The target is a TonB C-terminal domain-containing protein from Flavobacterium.

Target sequence: MKKIILFFLLAFTTNSYCQELINDDTIYKLSEVEAKPDFEGGVEKLYKFVASNFLAPEKSGLKGKVIIEFIVEKDGSLTNMKITQDIGYGSAEAVLRVFQKSPKWNPGKKSGQIVRTLFVFPITINNVE

Starting minibinder sequence: NVFAFLKLEVPPDSVKLSPLQETYLFIKMNLYMAKARVEREREAAGGKGDEEYKRRLEFIKRKIEELKRIYEELKAQQ

Co-folded model of the target and the binder:
């Protein structure tokens, strides 16, 4: 009895420990974190950064939404950038080039721990003549 | 010349912006894009027409300052 109970306690704690290691790579949605990842200096600095680095596609009348997704890593680096919605004419590439130049962000936090966070960022382009 | 306007749709879960703040940031970002375009053109010109570039940059700077003043006034009326 006593050795059987100790065995199950060890097995239970070992299983919980393995689950914690698996969750070490977990990517959280923005809605799941208490401290959101953000651009250093806040949203105004993010807007300035994008504006300063965005080279609009040379397509008159181009209008639509480009969506970029990326992971804000625990060190604040942006990884796994991908375009999930594109309007063509080099728009995806123009958006990717901006975020490839990004400085490190402030990472997200959950339960007092720095975590990886998925950031989804729609950008509406409206080229006029 | 192709003029581009951008609207950044910051996720609501990330930052909560009022409609007034969204409008302010939208206009301000597009003024920053205009400024960045003029700066790139000035650099490419290698000194040619530098006084005209300075005037355009100063005009944009004044518009950014004017926008901020209007924003603060409207915000105070809430």
């Amino acid at each position: 009895m006593k050795k059987i109970i100790l065995f199950f306690l060890l097995a239970f704690t070992t299983n919980s420990y393995c689950q914690e290691l698996i969750n070490d790579d977990t990517i959280y949605k923005l809605s799941e974190v208490e401290a959101k990842p953000d651009f250093e200096g806040g949203v105004e600095k993010l807007y300035k950064f994008v504006a300063s680095n965005f080279l609009a596609p040379e397509k008159s009348g181009l209008k639509g939404k480009v969506i970029i997704e990326f992971i804000v890593e625990k060190d604040g680096s942006l990884t796994n950038m991908k375009i999930t919605q594109d309007i063509g004419y080099g728009s995806a590439e123009a958006v990717l080039r901006v975020f490839q130049k990004s400085p490190k962000w402030n990472p997200g936090k959950k339960s007092g721990q720095i975590v990886r966070t998925l950031f989804v960022f729609p950008i509406t382009i409206n080229n006029v003549e | 010349n192709v003029f581009a306007f951008l609207k950044l749709e910051v996720p609501p879960d990330s930052v909560k912006l009022s409609p007034l703040q969204e409008t302010y940031l939208f206009i301000k970002m597009n003024l920053y894009m205009a400024k960045a375009r003029v700066e790139r053109e000035r650099e490419a010109a290698g000194g040619k027409g530098d006084e005209e570039y300075k005037r355009r940059l100063e005009f944009i700077k004044r518009k950014i300052e004017e926008l901020k003043r209007i924003y603060e006034e409207l915000k105070a009326q809430q």

The structures and binding effects described here may be plausible, but all are computed predictions, not measurements.

How does binding respond to Leu8Tyr and Leu25Ile together? The binder's Leu8, on its strand, nestles against the target's Tyr47, Val50, Phe121 and Ile123, and its backbone hydrogen-bonds to Tyr47. Leu25, on the binder's first helix, meets the target's Val43, Glu44 and Tyr47.

The pair is predicted to disfavour binding strongly, and the design has no reliable bound structure. Tyrosine may be too bulky and polar for this hydrophobic patch, and isoleucine may fit the helix less well, but their effects can't be separated.

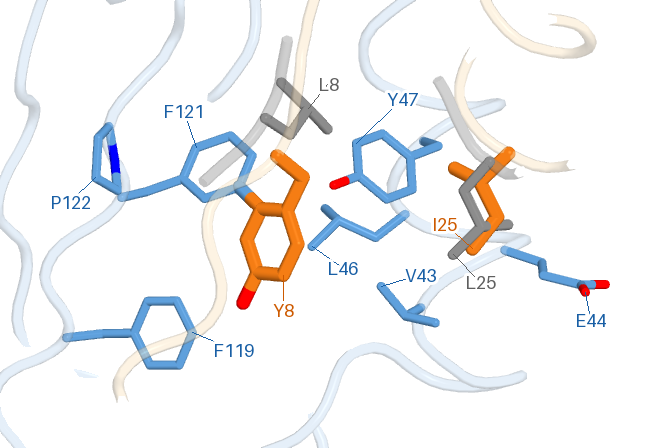
Leu8Tyr and Leu25Ile near the target's Val43, Glu44, Tyr47 and Phe121, with old side chains in gray, new ones in orange and target residues in blue. Each close-up shows one of several predicted models, with close polar atoms joined by dashes; the description keeps to bonds found in a majority of the models.

Does combining Asn1His with Leu8Thr favour binding or disfavour it? The binder's Asn1 only grazes the target's Glu129, while Leu8 occupies the hydrophobic patch just described.

The prediction is that it disfavours binding, by a wide margin. The binder's placement becomes uncertain. Putting small, polar threonine among greasy side chains seems the likelier cause, though His1 could contribute.

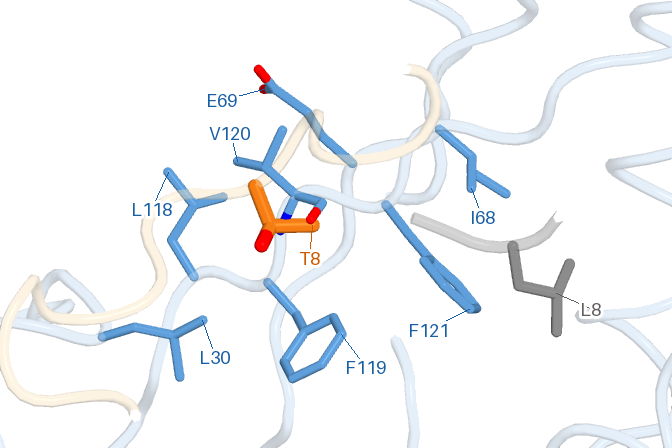
Leu8Thr, overlaid on the earlier design's pose, with target residues including Leu30, Phe119 and Phe121.

Is Leu8Val alone a neutral change for binding? It keeps a hydrocarbon side chain where leucine touches the target's Tyr47, Val50, Phe121 and Ile123.

No, it is predicted to be detrimental, and no trustworthy complex emerges. Valine is shorter and branches closer to the backbone, so this position probably needs reach and shape as well as hydrophobicity.

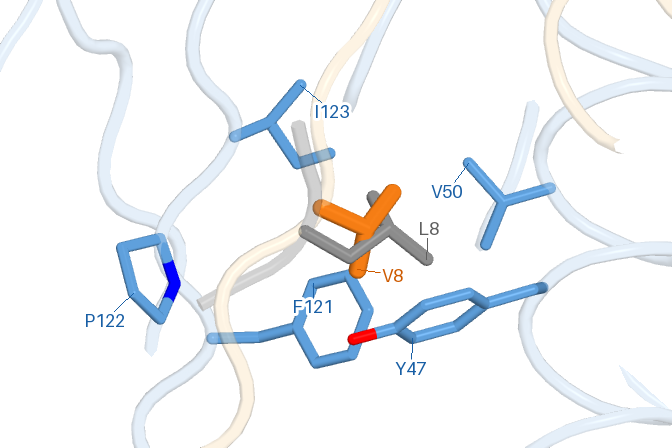
Leu8Val among the target's Tyr47, Val50, Phe121 and Ile123.

True or false: would Glu9Ser outperform the running best, still the starting design? In the loop after the binder's strand, Glu9 forms a salt bridge with the target's Lys65 and a hydrogen bond to Thr124. It also rests on the target's Pro122, sharing a backbone hydrogen bond with it.

False: it is expected to underperform badly. The model can't place this design with confidence. Serine is short and uncharged, and presumably cannot reproduce glutamate's mix of polar contacts and packing.

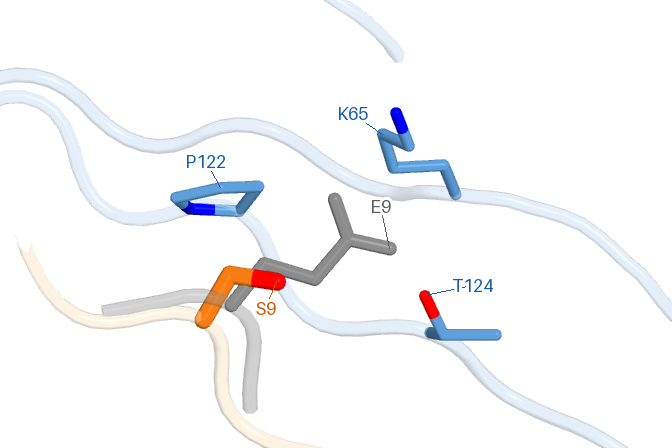
Glu9Ser beside the target's Lys65, Pro122 and Thr124.

Is Leu25Ala tolerated without loss of affinity? The binder's Leu25 lies across Val43, Glu44 and Tyr47 on a target helix.

No, predicted affinity falls sharply, and the bound arrangement is unresolved. Alanine suits helices well, so the likely problem is that its lone methyl group cannot cover the surface that leucine does.

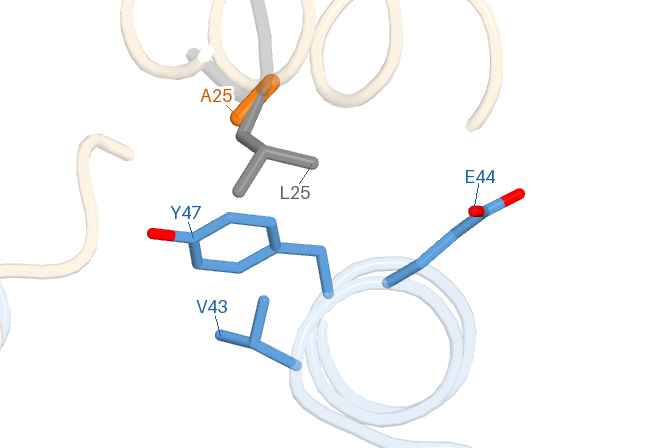
Leu25Ala facing the target's Val43, Glu44 and Tyr47.

What does Leu6Asp do to binding? From the binder's strand, Leu6 presses against the target's Phe54 and Ile125.

It heavily disfavours binding in the model, leaving no dependable pose to inspect. Burying a carboxylate against hydrophobic residues means stripping away its water with nothing in return, which could explain the loss.

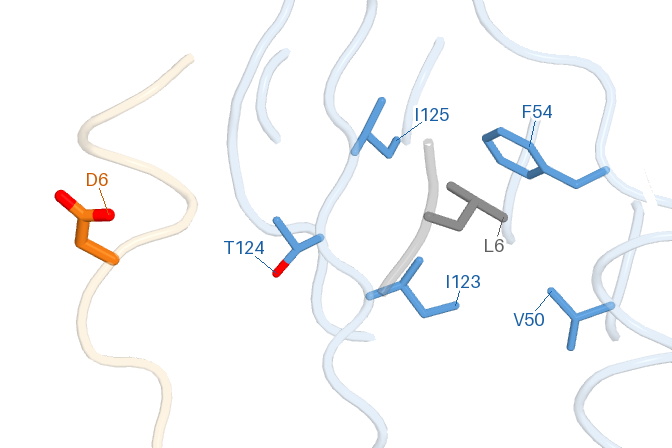
Leu6Asp, overlaid on the earlier design's pose, near the target's Phe54 and Ile125.

Does Phe3Tyr favour binding or disfavour it? The binder's Phe3 pairs with the target's Val128 through a backbone hydrogen bond, and the substitution adds a hydroxyl to its ring.

It is predicted to favour binding, and this design becomes the running best. Tyr3 keeps the backbone bond, and the binder's Val2 now touches the target's Ser60. The hydroxyl has no evident partner, so the contacts don't fully explain the gain.

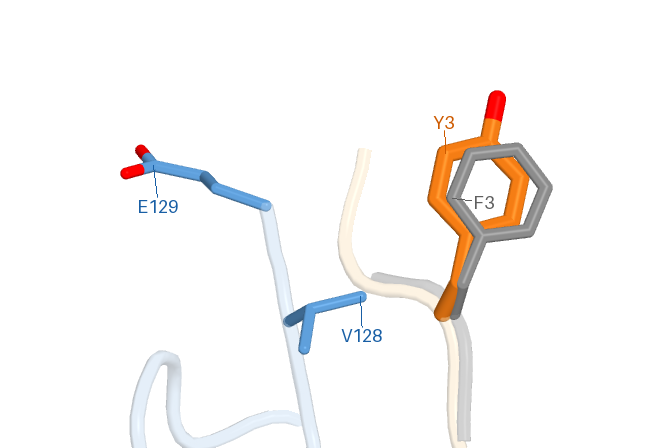
Phe3Tyr alongside the target's Val128 and Glu129.

Is Tyr32Phe neutral as far as binding goes? Here a hydroxyl comes off a ring on the binder's first helix that leans on the target's Lys48.

No, the computed effect is detrimental. Phe32 still meets Lys48, while elsewhere the binder's Val10 loses contact with the target's Phe121. A polar tip may be preferable beside the charged lysine, although no lost hydrogen bond accounts for the result.

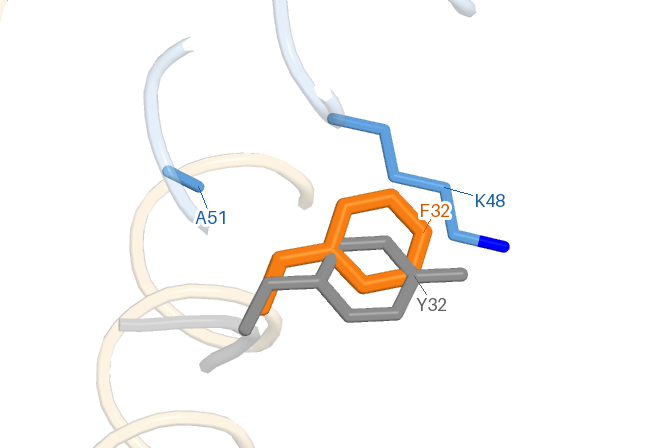
Tyr32Phe next to the target's Lys48 and Ala51.

Would a design with Phe5Gly and Lys7His outperform the running best? Both positions are on the binder's strand. Phe5 pairs its backbone with the target's Asn126 and lies against Val128, while Lys7 pairs its backbone with the target's Thr124.

No, it is predicted to fall far short, with no convincing docked structure. Glycine removes the ring and makes the backbone more flexible, which could loosen the strand pairing, though the histidine may share the blame.

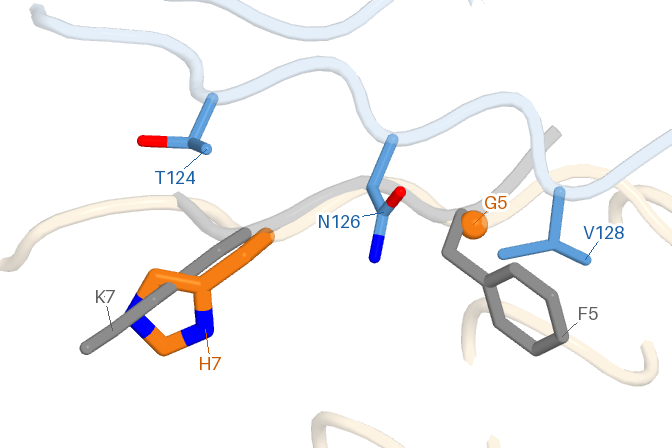
Phe5Gly and Lys7His opposite the target's Thr124, Asn126 and Val128.

Are Val2Ile and Tyr3Phe tolerated without loss of affinity? The binder's Val2 touches the target's Ser60 and Asn127, and Tyr3 makes the backbone bond to Val128.

No, a great deal of predicted affinity is lost, and the new contacts can't be read reliably. Returning to phenylalanine presumably gives up the earlier gain. The size of the drop hints that the larger Ile2 also costs something, but it isn't tested alone.

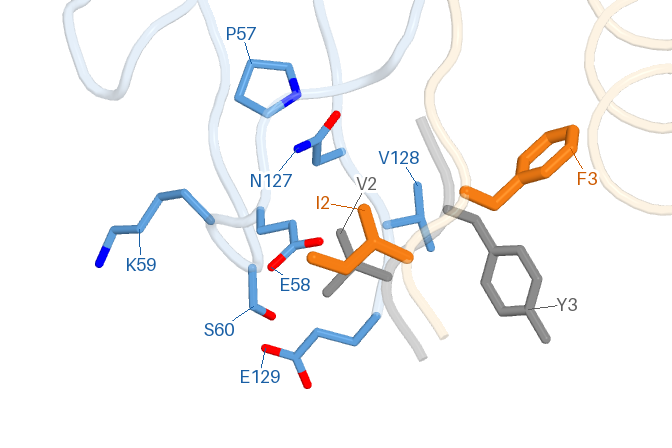
Val2Ile and Tyr3Phe near the target's Ser60, Asn127 and Val128.

How does Ser14Tyr affect binding? Ser14 sits in the loop between the binder's strand and first helix, where it touches the target's Phe119.

It strongly favours binding in the prediction, and joins Tyr3 in the running best. Tyr14 keeps the Phe119 contact, lies against the target's Asp38, and hydrogen-bonds to both Asp38 and the backbone of Phe39. Next door, the binder's Asp13 gains a backbone hydrogen bond with the target's Lys36. The long ring probably carries its hydroxyl to partners that serine cannot reach.

That apparently outweighs some losses: the binder's Leu8 drops its backbone bond to the target's Tyr47, and its Val10 and Leu25 part from the target's Phe121 and Val43, respectively.

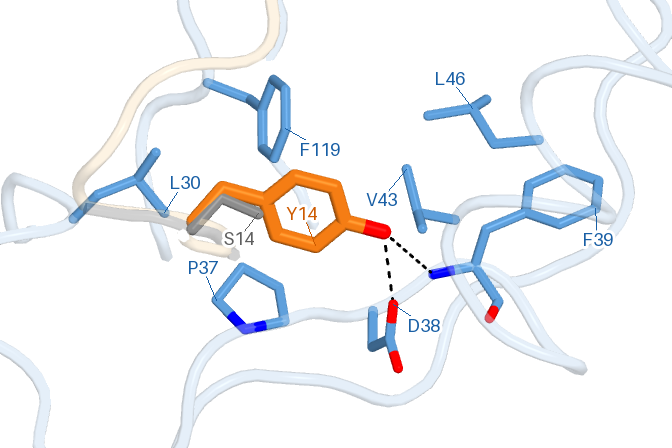
Ser14Tyr with the target's Asp38, Phe39 and Phe119.

Is Lys7Arg a neutral change? The binder's Lys7 engages the target's Thr124 backbone to backbone, and arginine preserves its positive charge.

Yes, it is computed to be about neutral, so the running best keeps lysine. Arg7 makes the same backbone bond, which suggests that the choice between these side chains matters little to the target.

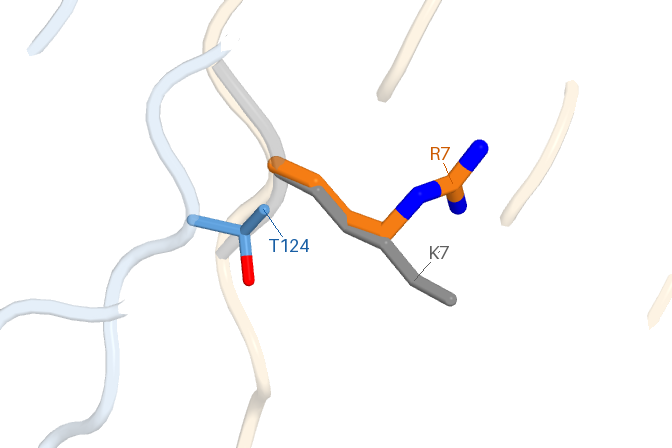
Lys7Arg across from the target's Thr124.

Do Asn1Asp and Leu6Ile together leave binding unchanged? The binder's Asn1 merely brushes the target's Val128 and Glu129, whereas Leu6 sits against Phe54 and Ile125.

Yes, predicted binding is much the same, and neither substitution is carried forward. Asp1 stays at the fringe, and Ile6 keeps leucine's partners. Set beside Leu6Asp, this suggests that position 6 needs a hydrophobic side chain but allows some latitude in shape.

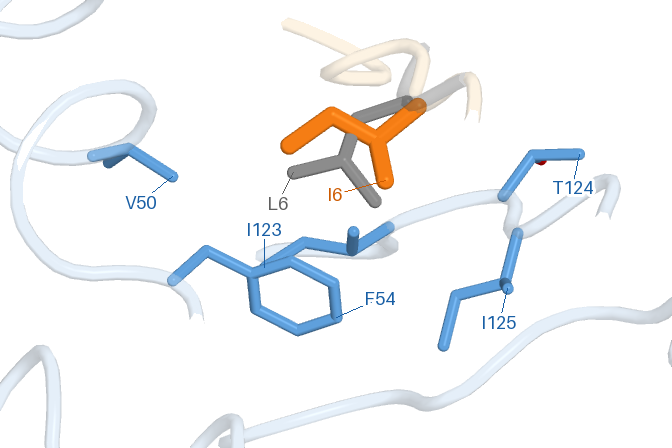
Leu6Ile beside the target's Phe54 and Ile125.

True or false: would Lys7His with Leu8Ile beat the running best? The binder's Lys7 has its backbone bond to the target's Thr124, and Leu8 contacts Tyr47, Val50, Phe121 and Ile123.

False: this design is expected to underperform. His7 keeps the backbone bond, and Ile8 regains one to the target's Tyr47 but no longer reaches Ile123. The binder's Leu6 picks up that contact and its Ala36 meets the target's Ser52, while its Glu9 loses the hydrogen bond to Thr124. Like valine, isoleucine branches near the backbone and may fit the patch poorly, though an effect of His7 can't be excluded.

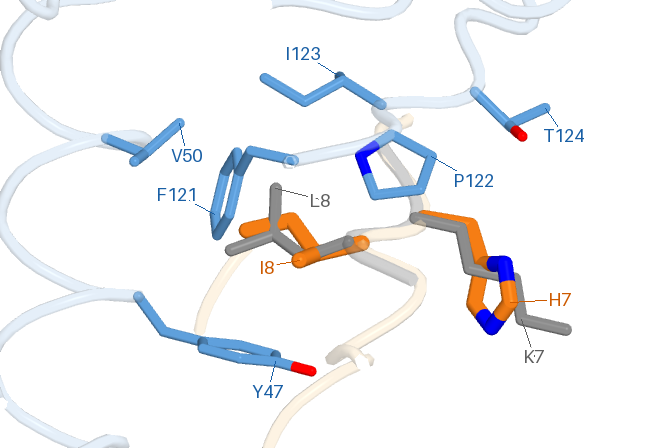
Lys7His and Leu8Ile with the target's Tyr47, Phe121, Ile123 and Thr124.

Can the binder take Tyr32Glu and Met33Leu without losing affinity? On its first helix, Tyr32 leans on the target's Lys48, and Met33 touches Ala51 and Phe54.

Yes, and predicted affinity even improves, so both enter the running best. Glu32 and Leu33 keep those same partners. Elsewhere, the binder's Tyr24 gains a hydrogen bond to the target's Glu44, and its Met29 loses touch with Ala51. Glutamate may complement the lysine's charge, although no salt bridge appears, and leucine may offer a less flexible hydrophobic surface than methionine. Neither can be credited alone.

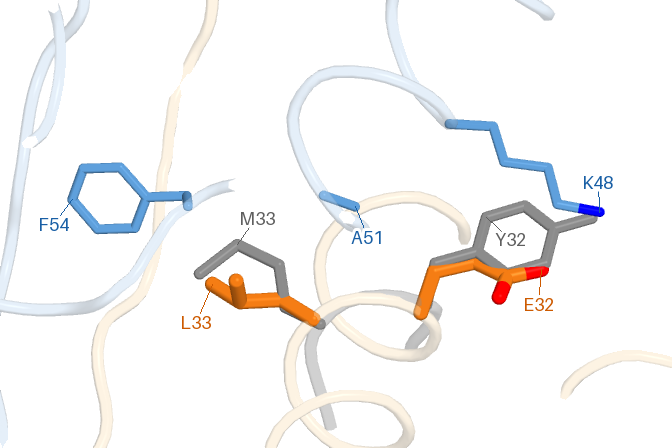
Tyr32Glu and Met33Leu facing the target's Lys48, Ala51 and Phe54.

Which way does Phe26Tyr push binding? Phe26, on the binder's first helix, makes only glancing contact with the target's Tyr47.

Neither way, according to the prediction, and the running best stands. Tyr26 is just as peripheral, so its hydroxyl probably has nothing on the target to engage.

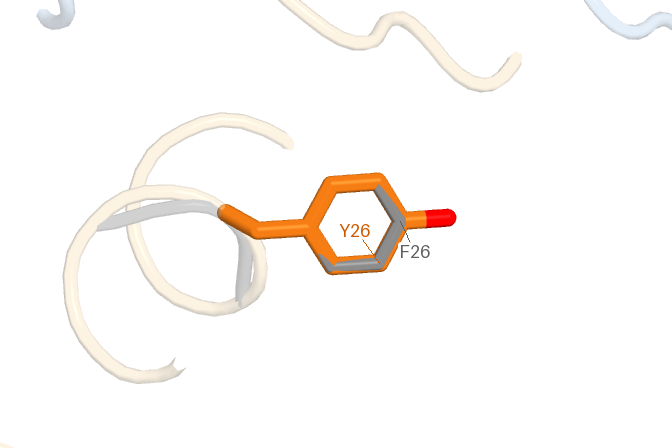
Phe26Tyr, with no target residue close enough to be drawn.

Does Leu8Phe favour binding or disfavour it? It puts an aromatic ring where the binder's leucine meets the target's Tyr47, Val50, Phe121 and Ile123.

It disfavours binding in the model, so leucine stays. Phe8 touches the same residues, and the contacts alone don't explain the drop. A broad, flat ring may simply fit less comfortably than leucine's forked tip.

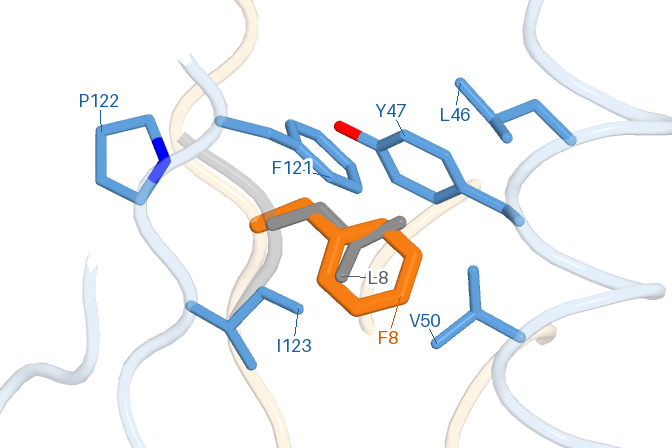
Leu8Phe among the target's Tyr47, Val50, Phe121 and Ile123.

The best design overall carries Phe3Tyr, Ser14Tyr, Tyr32Glu and Met33Leu. It is predicted to bind far better than the starting design, and its interface is modelled with confidence.

Final sequence: NVYAFLKLEVPPDYVKLSPLQETYLFIKMNLELAKARVEREREAAGGKGDEEYKRRLEFIKRKIEELKRIYEELKAQQ

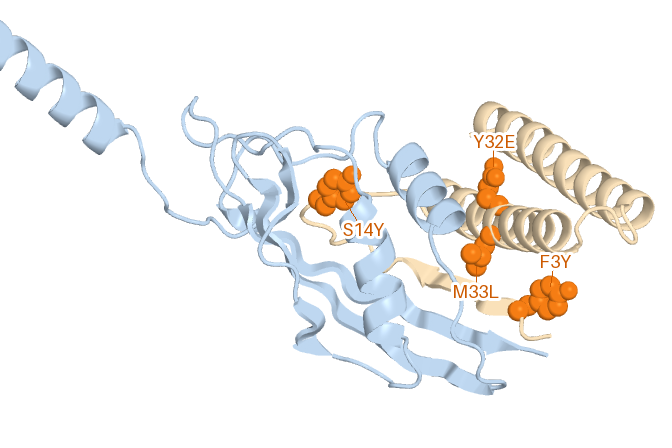
The whole final complex, with the target in pale blue, the binder in pale orange and the side chains that differ from the start as orange spheres.

For this target, the predictions favour a binder strand that pairs with the target's backbone from Pro122 to Val128 and supplies well-fitted hydrophobic side chains. Binder position 8 looks the most selective, since every design that replaces its leucine fares worse. Position 6 accepts leucine or isoleucine, position 7 lysine or arginine, and position 3 prefers tyrosine to phenylalanine. Glutamate does much better than serine at position 9, although its salt bridge to the target's Lys65 is absent from the final model.

Beyond the strand, the predictions favour tyrosine at binder position 14, where it can both pack and hydrogen-bond around the target's Asp38 and Phe119. On the binder's helix they favour leucine at 25, against the target's Tyr47, and the combination of polar Glu32 beside Lys48 with hydrophobic Leu33 against Ala51 and Phe54. Binder positions 1 and 26 appear to offer little leverage.

The changes to avoid in the binder are a negative charge at position 6, a smaller or aromatic side chain at 8, shortening at 9 or 25, and phenylalanine at 32. Glycine at 5, histidine at 7 and isoleucine at 2, 8 or 25 also deserve caution, though each is predicted to lose only as part of a pair.